The target was an integron-associated effector binding protein domain-containing protein from Bacteria candidate phyla.

Target sequence: MKNIISGLFVRTTNENNKASEDLGNLWGEFIQKDLKSEFGENIVSPLVYVVYTNYENDFKKGDYDVYLGFKVKEKTSDFPSIFVEEEKFQIFEFDYNSVEDIAEAWKKIWAMTDLPRKYSFDLEEYDFENKKFKIYISLK

Starting nanobody, numbered sequentially along the chain: QVQLVESGGGLVQAGGSLRLSCAASGFTGAYIGAAWYRQAPGKEREWVAAISYVFGSTKYADSVKGRFTISRDNAKNTVYLQMNSLKPEDTAVYYCYVLGADEYWGQGTQVTVSA

The two are predicted to dock like this:
């Protein structure tokens, strides 16, 4: 089953808190560009996705790619798109009340020393209507 | 039902200041962010400023950087646009935009800057 995420793109790193600035800018751009209107009927669900992929290394070191957008029926030529391949994922579910919940969720995941992370694709899936999000972690 | 109530527009002389407000109510989910747009007579609507609620980041159009500040009061679900050092070219109808599970637009408030 194909999963295409289309939207905005940045390449960043967790080193020196660079990702905090770059992701903030990415989300600001997401608000600015009104992607729901751009994609229209091409959007398959109202959920918002962040895709982390093309890691140089792991969560501590190296660059990685970030896509922020919607799941779409077809790739669009005007916007970055990523095809998320079928993976073995561990799925974590959280309530969303504020940005601190996102940071706390990742702290919990990073503390799981027994989690055999593949670093192929990792996803955040936001259901803002119901104030929930999921984190999908690819496993070896 | 979602309602956006804009206020704070008016007539001001060049060099003056105005503060626009956009109060949002009736949402059942979380807001993702908000923005201000403006439309001058005979021109297309243009983006002015945006704020992301996910990371609290702000962005500004080049024409307003350093003069305008977008901000949020989470407790009141209200977004503000502080407009300082106003110029005649800032004259426009200003629209509030709010993104949540869907997108919502205000009706607009007129800002007129006289020479």
């Amino acid at each position: 089953m194909k999963n295409i995420i289309s939207g905005l793109f940045v390449r960043t790193t967790n080193e020196n808190n660079k990702a905090s600035e770059d992701l903030g800018n990415l989300w600001g751009e997401f608000i600015q560009k009104d992607l729901k209107s751009e994609f229209g009927e091409n959007i398959v669900s109202p959920l918002v996705y962040v895709v982390y992929t093309n890691y140089e290394n792991d969560f501590k070191k190296g660059d990685y790619d970030v896509y922020l957008g919607f799941k779409v029926k077809e790739k669009t030529s005007d916007f970055p798109s990523i095809f998320v391949e079928e993976e073995k994922f561990q799925i974590f579910e959280f309530d969303y009340n504020s940005v601190e919940d996102i940071a706390e969720a990742w702290k919990k995941i990073w503390a799981m020393t027994d989690l055999p992370r593949k670093y192929s694709f990792d996803l955040e899936e936001y259901d803002f209507e119901n104030k929930k999000f999921k984190i999908y972690i690819s496993l070896k | 039902q979602v309602q956006l109530v804009e206020s704070g527009g008016g007539l001001v002389q060049a060099g003056g200041s105005l503060r626009l407000s956009c109060a949002a109510s009736g949402f059942t989910g979380a807001y993702i962010g908000a923005a201000w747009y403006r439309q001058a007579p005979g021109k297309e609507r243009e983006w002015v400023a945006a704020i992301s609620y996910v990371f609290g980041s702000t962005k500004y159009a080049d024409s307003v950087k350093g003069r305008f500040t977008i901000s949020r009061d989470n407790a009141k679900n209200t977004v503000y646009l502080q407009m300082n050092s106003l110029k005649p070219e800032d004259t426009a109808v200003y629209y509030c935009y709010v993104l949540g599970a869907d997108e919502y637009w205000g009706q607009g408030t007129q800002v007129t800057v006289s020479a």

All structures and binding outcomes described here were computed, not measured.

## Trial 1: position 55

Mutating F to E at position 55, in the nanobody's CDR2, was predicted to diminish binding. The F55 ring had rested against target L23, G24 and W27, and the mutant could not be placed reliably on the target. The starting design may have depended on that nonpolar contact, so it was kept unchanged.

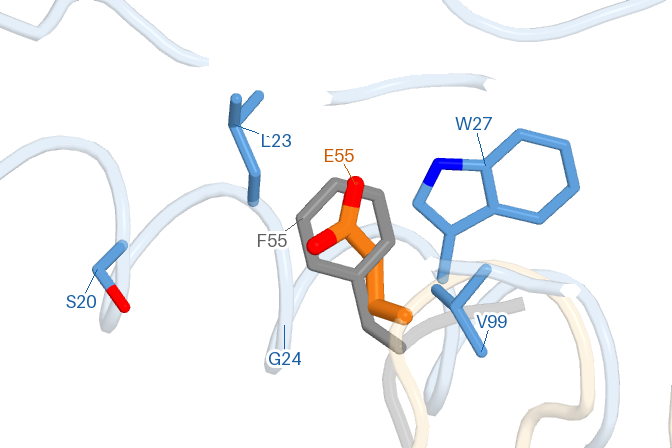
F to E at position 55 near target L23, G24 and W27, with the old side chain gray, the new one orange and target residues blue. The close-ups each come from a single predicted structure, whose polar contacts are dashed; only those that persist from model to model count as bonds in the text.

## Trial 2: positions 28 and 52

T to V at position 28 (CDR1), with S to D at position 52 (CDR2), was disfavored by the calculation. Binder T28 had hydrogen-bonded to target E129, and S52 had sat against target W27. No convincing complex emerged. Valine lacks threonine's hydroxyl, and aspartate would bring a charge beside an aromatic ring, so either could have been responsible.

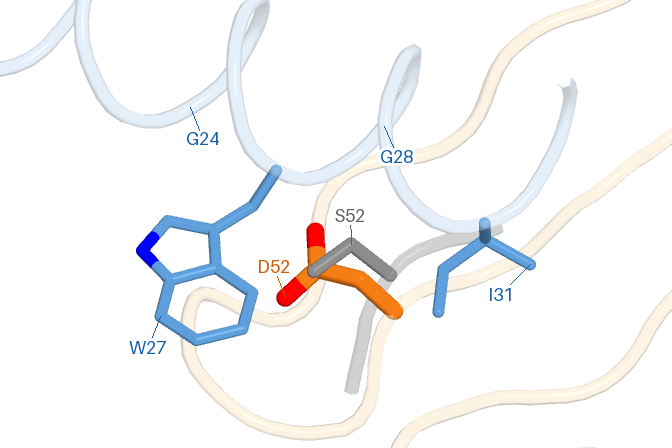
S to D at position 52, with target G24, W27, G28 and I31.

## Trial 3: positions 32 and 54

Changing I to L at position 32 (CDR1) and V to F at position 54 (CDR2) was predicted to destabilize the complex severely. Binder I32 had nestled against target F30, I31 and F128, while V54 touched target W27. The mutant's placement was uncertain. Both new residues were still hydrophobic, suggesting a problem of shape or size.

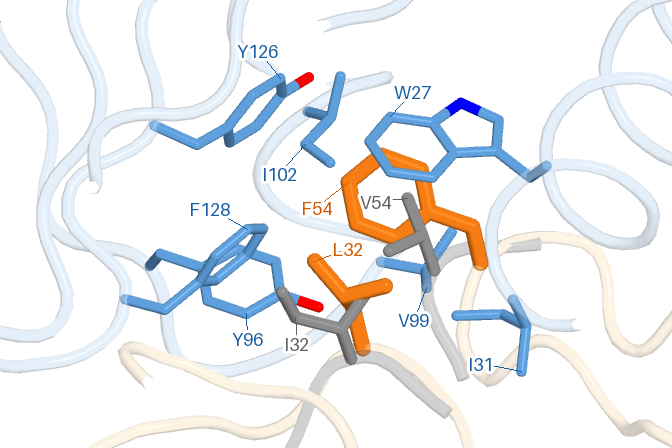
I to L at position 32 and V to F at position 54, near target W27, I31 and F128.

## Trial 4: positions 32 and 57

I to L at position 32, now paired with S to Q at position 57 (CDR2), was expected to reduce affinity. Binder S57 had lain against target G24 and hydrogen-bonded to its backbone, a close approach that the longer glutamine might not reproduce. With no dependable model, and leucine never tried alone, the cause stayed unresolved.

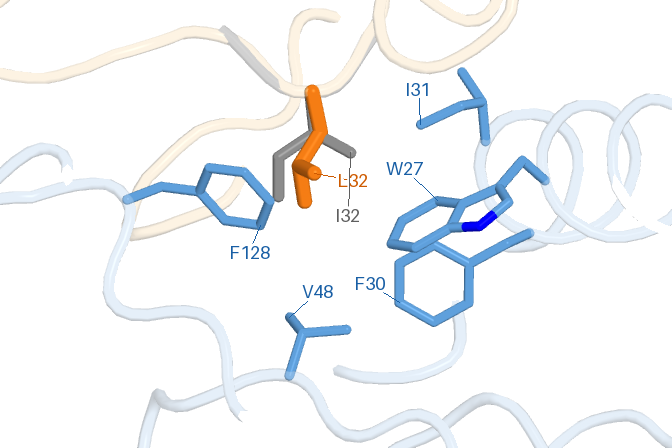
I to L at position 32, with target W27, F30, I31 and F128.

## Trial 5: position 30

A to Y at position 30, in CDR1, was predicted to be deleterious. Binder A30 had fitted against target Y96 and F128, and its backbone had hydrogen-bonded to that of F128. The tyrosine variant found no well-defined binding mode, perhaps because a large ring did not fit where the two backbones met.

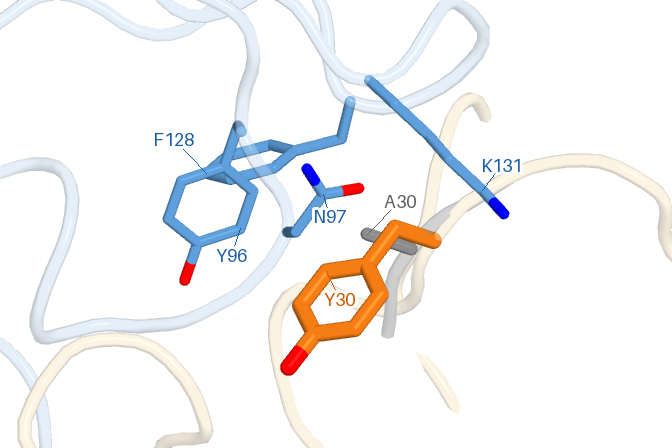
A to Y at position 30, beside target Y96 and F128.

## Trial 6: positions 52 and 55

The calculation disfavored S to T at position 52 combined with F to L at position 55. Both original CDR2 residues had touched target W27. Threonine added a methyl group and leucine removed an aromatic ring, but the modelled complex was too uncertain to show which mattered.

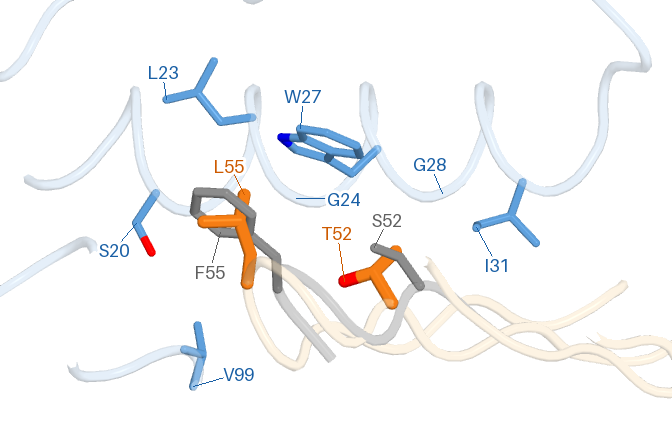
S to T at position 52 and F to L at position 55, near target L23, G24 and W27.

## Trial 7: positions 30 and 54

A to S at position 30 and V to L at position 54 were together predicted to diminish binding. The original residues had made nonpolar contacts, A30 with target Y96 and F128, and V54 with target W27. The mutant did not dock convincingly, and either serine's polarity or leucine's extra length might have disturbed the fit.

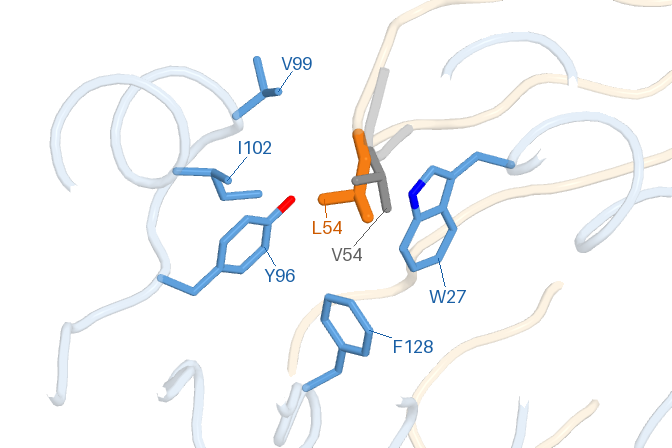
V to L at position 54, with target W27, Y96 and F128.

## Trial 8: position 101

A to S at position 101, in CDR3, was predicted to be neutral. Like alanine, serine touched target E129 and made a backbone hydrogen bond to target K36. It also added a hydrogen bond to E129, which may only have repaid the cost of taking its hydroxyl out of water. The starting nanobody remained the best design so far.

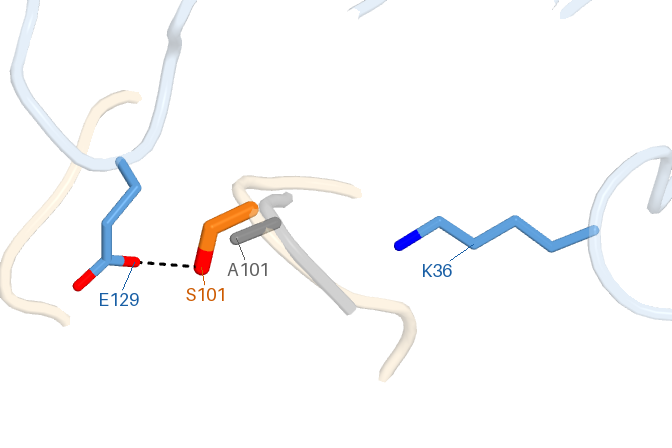
A to S at position 101, beside target K36 and E129.

## Trial 9: positions 30 and 55

A to V at position 30, with F to G at position 55, was expected to reduce affinity. No trustworthy arrangement of the two proteins was found. Valine may have crowded target Y96 and F128, while glycine removed the side chain that had covered target L23, G24 and W27.

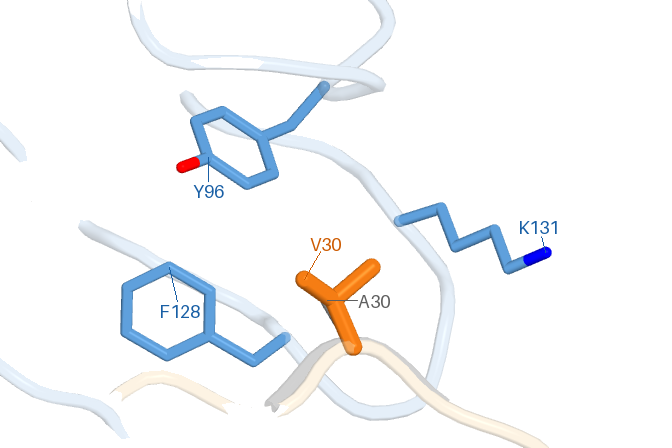
A to V at position 30, with target Y96, F128 and K131.

## Trial 10: position 50

A to L at position 50, in CDR2, was predicted to boost binding greatly. Alanine had touched target I31 and Q32, whereas leucine lay against G28 and Q32. Glycine has no side chain, so G28 probably left a hollow on the target helix that leucine could fill.

Contacts shifted elsewhere too. Binder Y53 gained a backbone hydrogen bond to target Y96, V54 reached target F128, and F55 reached target S20. Binder I32 lost its packing with target I31, S52 eased away from target W27, and framework Y37 lost its hydrogen bond to the target Q32 backbone. This became the best design so far.

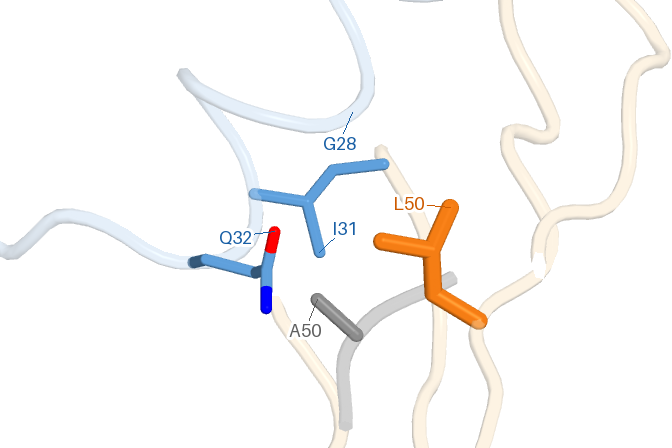
A to L at position 50, with target G28, I31 and Q32.

## Trial 11: positions 50 and 52

L to P at position 50, with S to D at position 52, was strongly disfavored by the calculation. The model no longer settled on a clear interface. Proline gave up leucine's reach toward target G28 and Q32 and may have distorted the binder's backbone. Aspartate put a charge where serine had grazed the nonpolar target residues W27 and I31. Leucine and serine were retained.

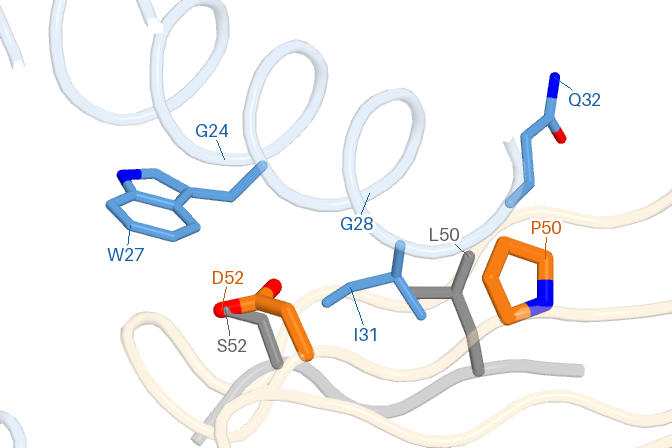
L to P at position 50 and S to D at position 52, near target W27, G28, I31 and Q32.

## Trial 12: positions 100 and 103

G to A at position 100 and E to S at position 103, both in CDR3, were predicted to stabilize the complex. Binder E103 had sat close to the similarly negative target D34, which the uncharged serine only brushed. Relief of that repulsion was a plausible explanation. Position 100 made no consistent target contact before or after, although alanine might have stiffened the loop. Both mutations were carried forward.

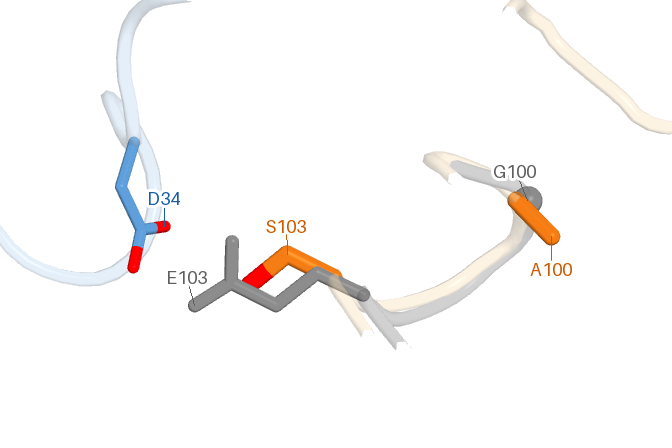
G to A at position 100 and E to S at position 103, with target D34.

## Trial 13: positions 31 and 55

Y to H at position 31 (CDR1), with F to E at position 55, was expected to enhance affinity. Histidine, like tyrosine, only skimmed target Y96. Binder E55 kept contact with target W27 but lost phenylalanine's contacts with S20, L23 and G24, while binder K59 gained a hydrogen bond to target N25.

The same mutation at position 55 had been disfavored alone in trial 1. The mutations adopted since may have made the ring dispensable, or H31 may have supplied the gain; the contacts did not settle this. The pair joined the best design so far.

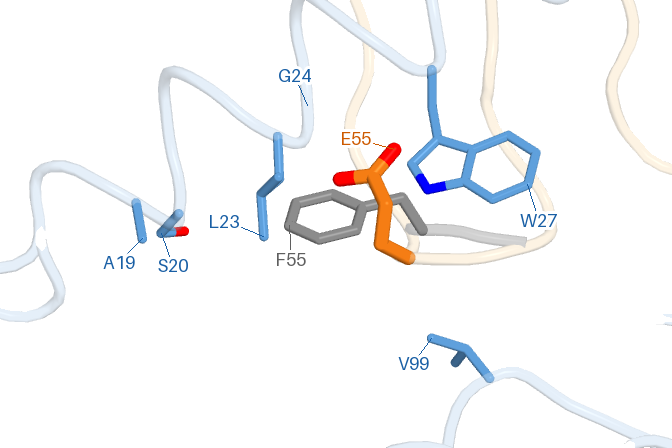
F to E at position 55, with target S20, L23, G24 and W27.

## Trial 14: positions 52 and 53

S to A at position 52 and Y to S at position 53, both in CDR2, were predicted to be deleterious. Position 52 still grazed target W27 and I31, and position 53 kept its backbone hydrogen bond to target Y96, so local contacts offered no explanation. Farther away, binder D102 lost a salt bridge with target K36, which may have contributed. Neither mutation was kept.

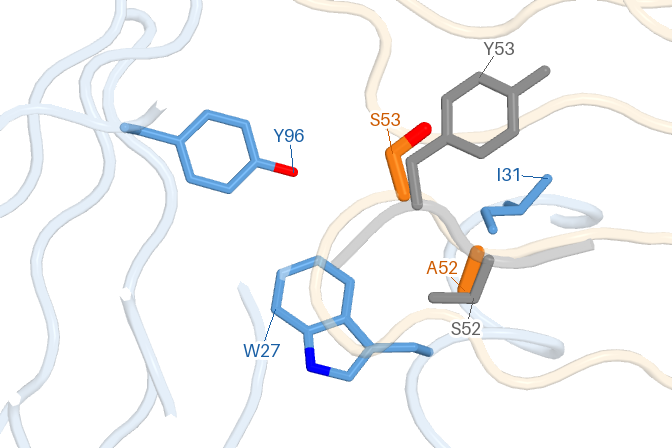
S to A at position 52 and Y to S at position 53, with target W27, I31 and Y96.

## Trial 15: positions 99 and 103

L to F at position 99, with S to N at position 103, was predicted to destabilize the complex. In CDR3, phenylalanine touched target F30 and I31 as leucine had, and asparagine remained at the fringe of target D34. Binder L50 and I32 gained contact with target I31, but I32 lost target F30, and the salt bridge from binder D102 to target K36 again disappeared. The larger ring may have shifted the packing. These mutations were dropped.

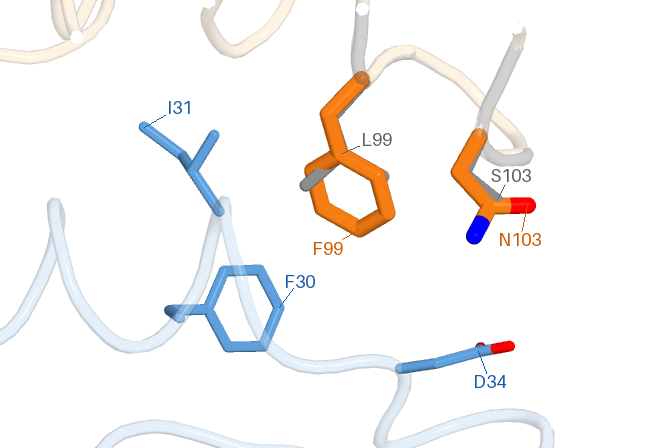
L to F at position 99 and S to N at position 103, with target F30, I31 and D34.

## The final design

The best design overall came from trial 13. It carried H31, L50, E55, A100 and S103, had a confidently modelled interface, and was predicted to bind far better than the starting nanobody.

Final sequence: QVQLVESGGGLVQAGGSLRLSCAASGFTGAHIGAAWYRQAPGKEREWVALISYVEGSTKYADSVKGRFTISRDNAKNTVYLQMNSLKPEDTAVYYCYVLAADSYWGQGTQVTVSA

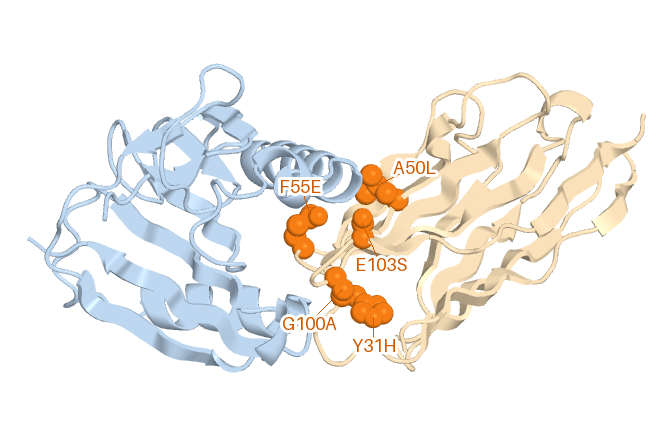
The final complex, with the target pale blue, the binder pale orange and the side chains that differ from the start as orange spheres.

## What the predictions favored

The predictions favored well-fitted nonpolar side chains against the target helix bearing W27, G28, F30, I31 and Q32, and against nearby F128. Leucine at binder position 50, over target G28 and Q32, was the only mutation predicted to help on its own. Binder I32, V54, L99 and framework W47 supplied further packing, and the small A30 suited the close backbone approach to target F128.

Around this core, the favored design made hydrogen bonds from binder T28 to target E129, K59 to target N25, and Y97 to the target I31 backbone. The backbones of binder Y53 and A101 bonded to target Y96 and K36, and binder D102 paired its charge with K36. A small uncharged residue at position 103 appeared to suit target D34, while the preference at position 55 seemed to depend on the rest of the design.

The calculations argued against tyrosine at position 30. Less certainly, since these came from paired mutations, they argued against proline at 50, aspartate at 52, leucine at 32, larger side chains at 54 or 99, a negative charge beside target D34, and losing the salt bridge to target K36.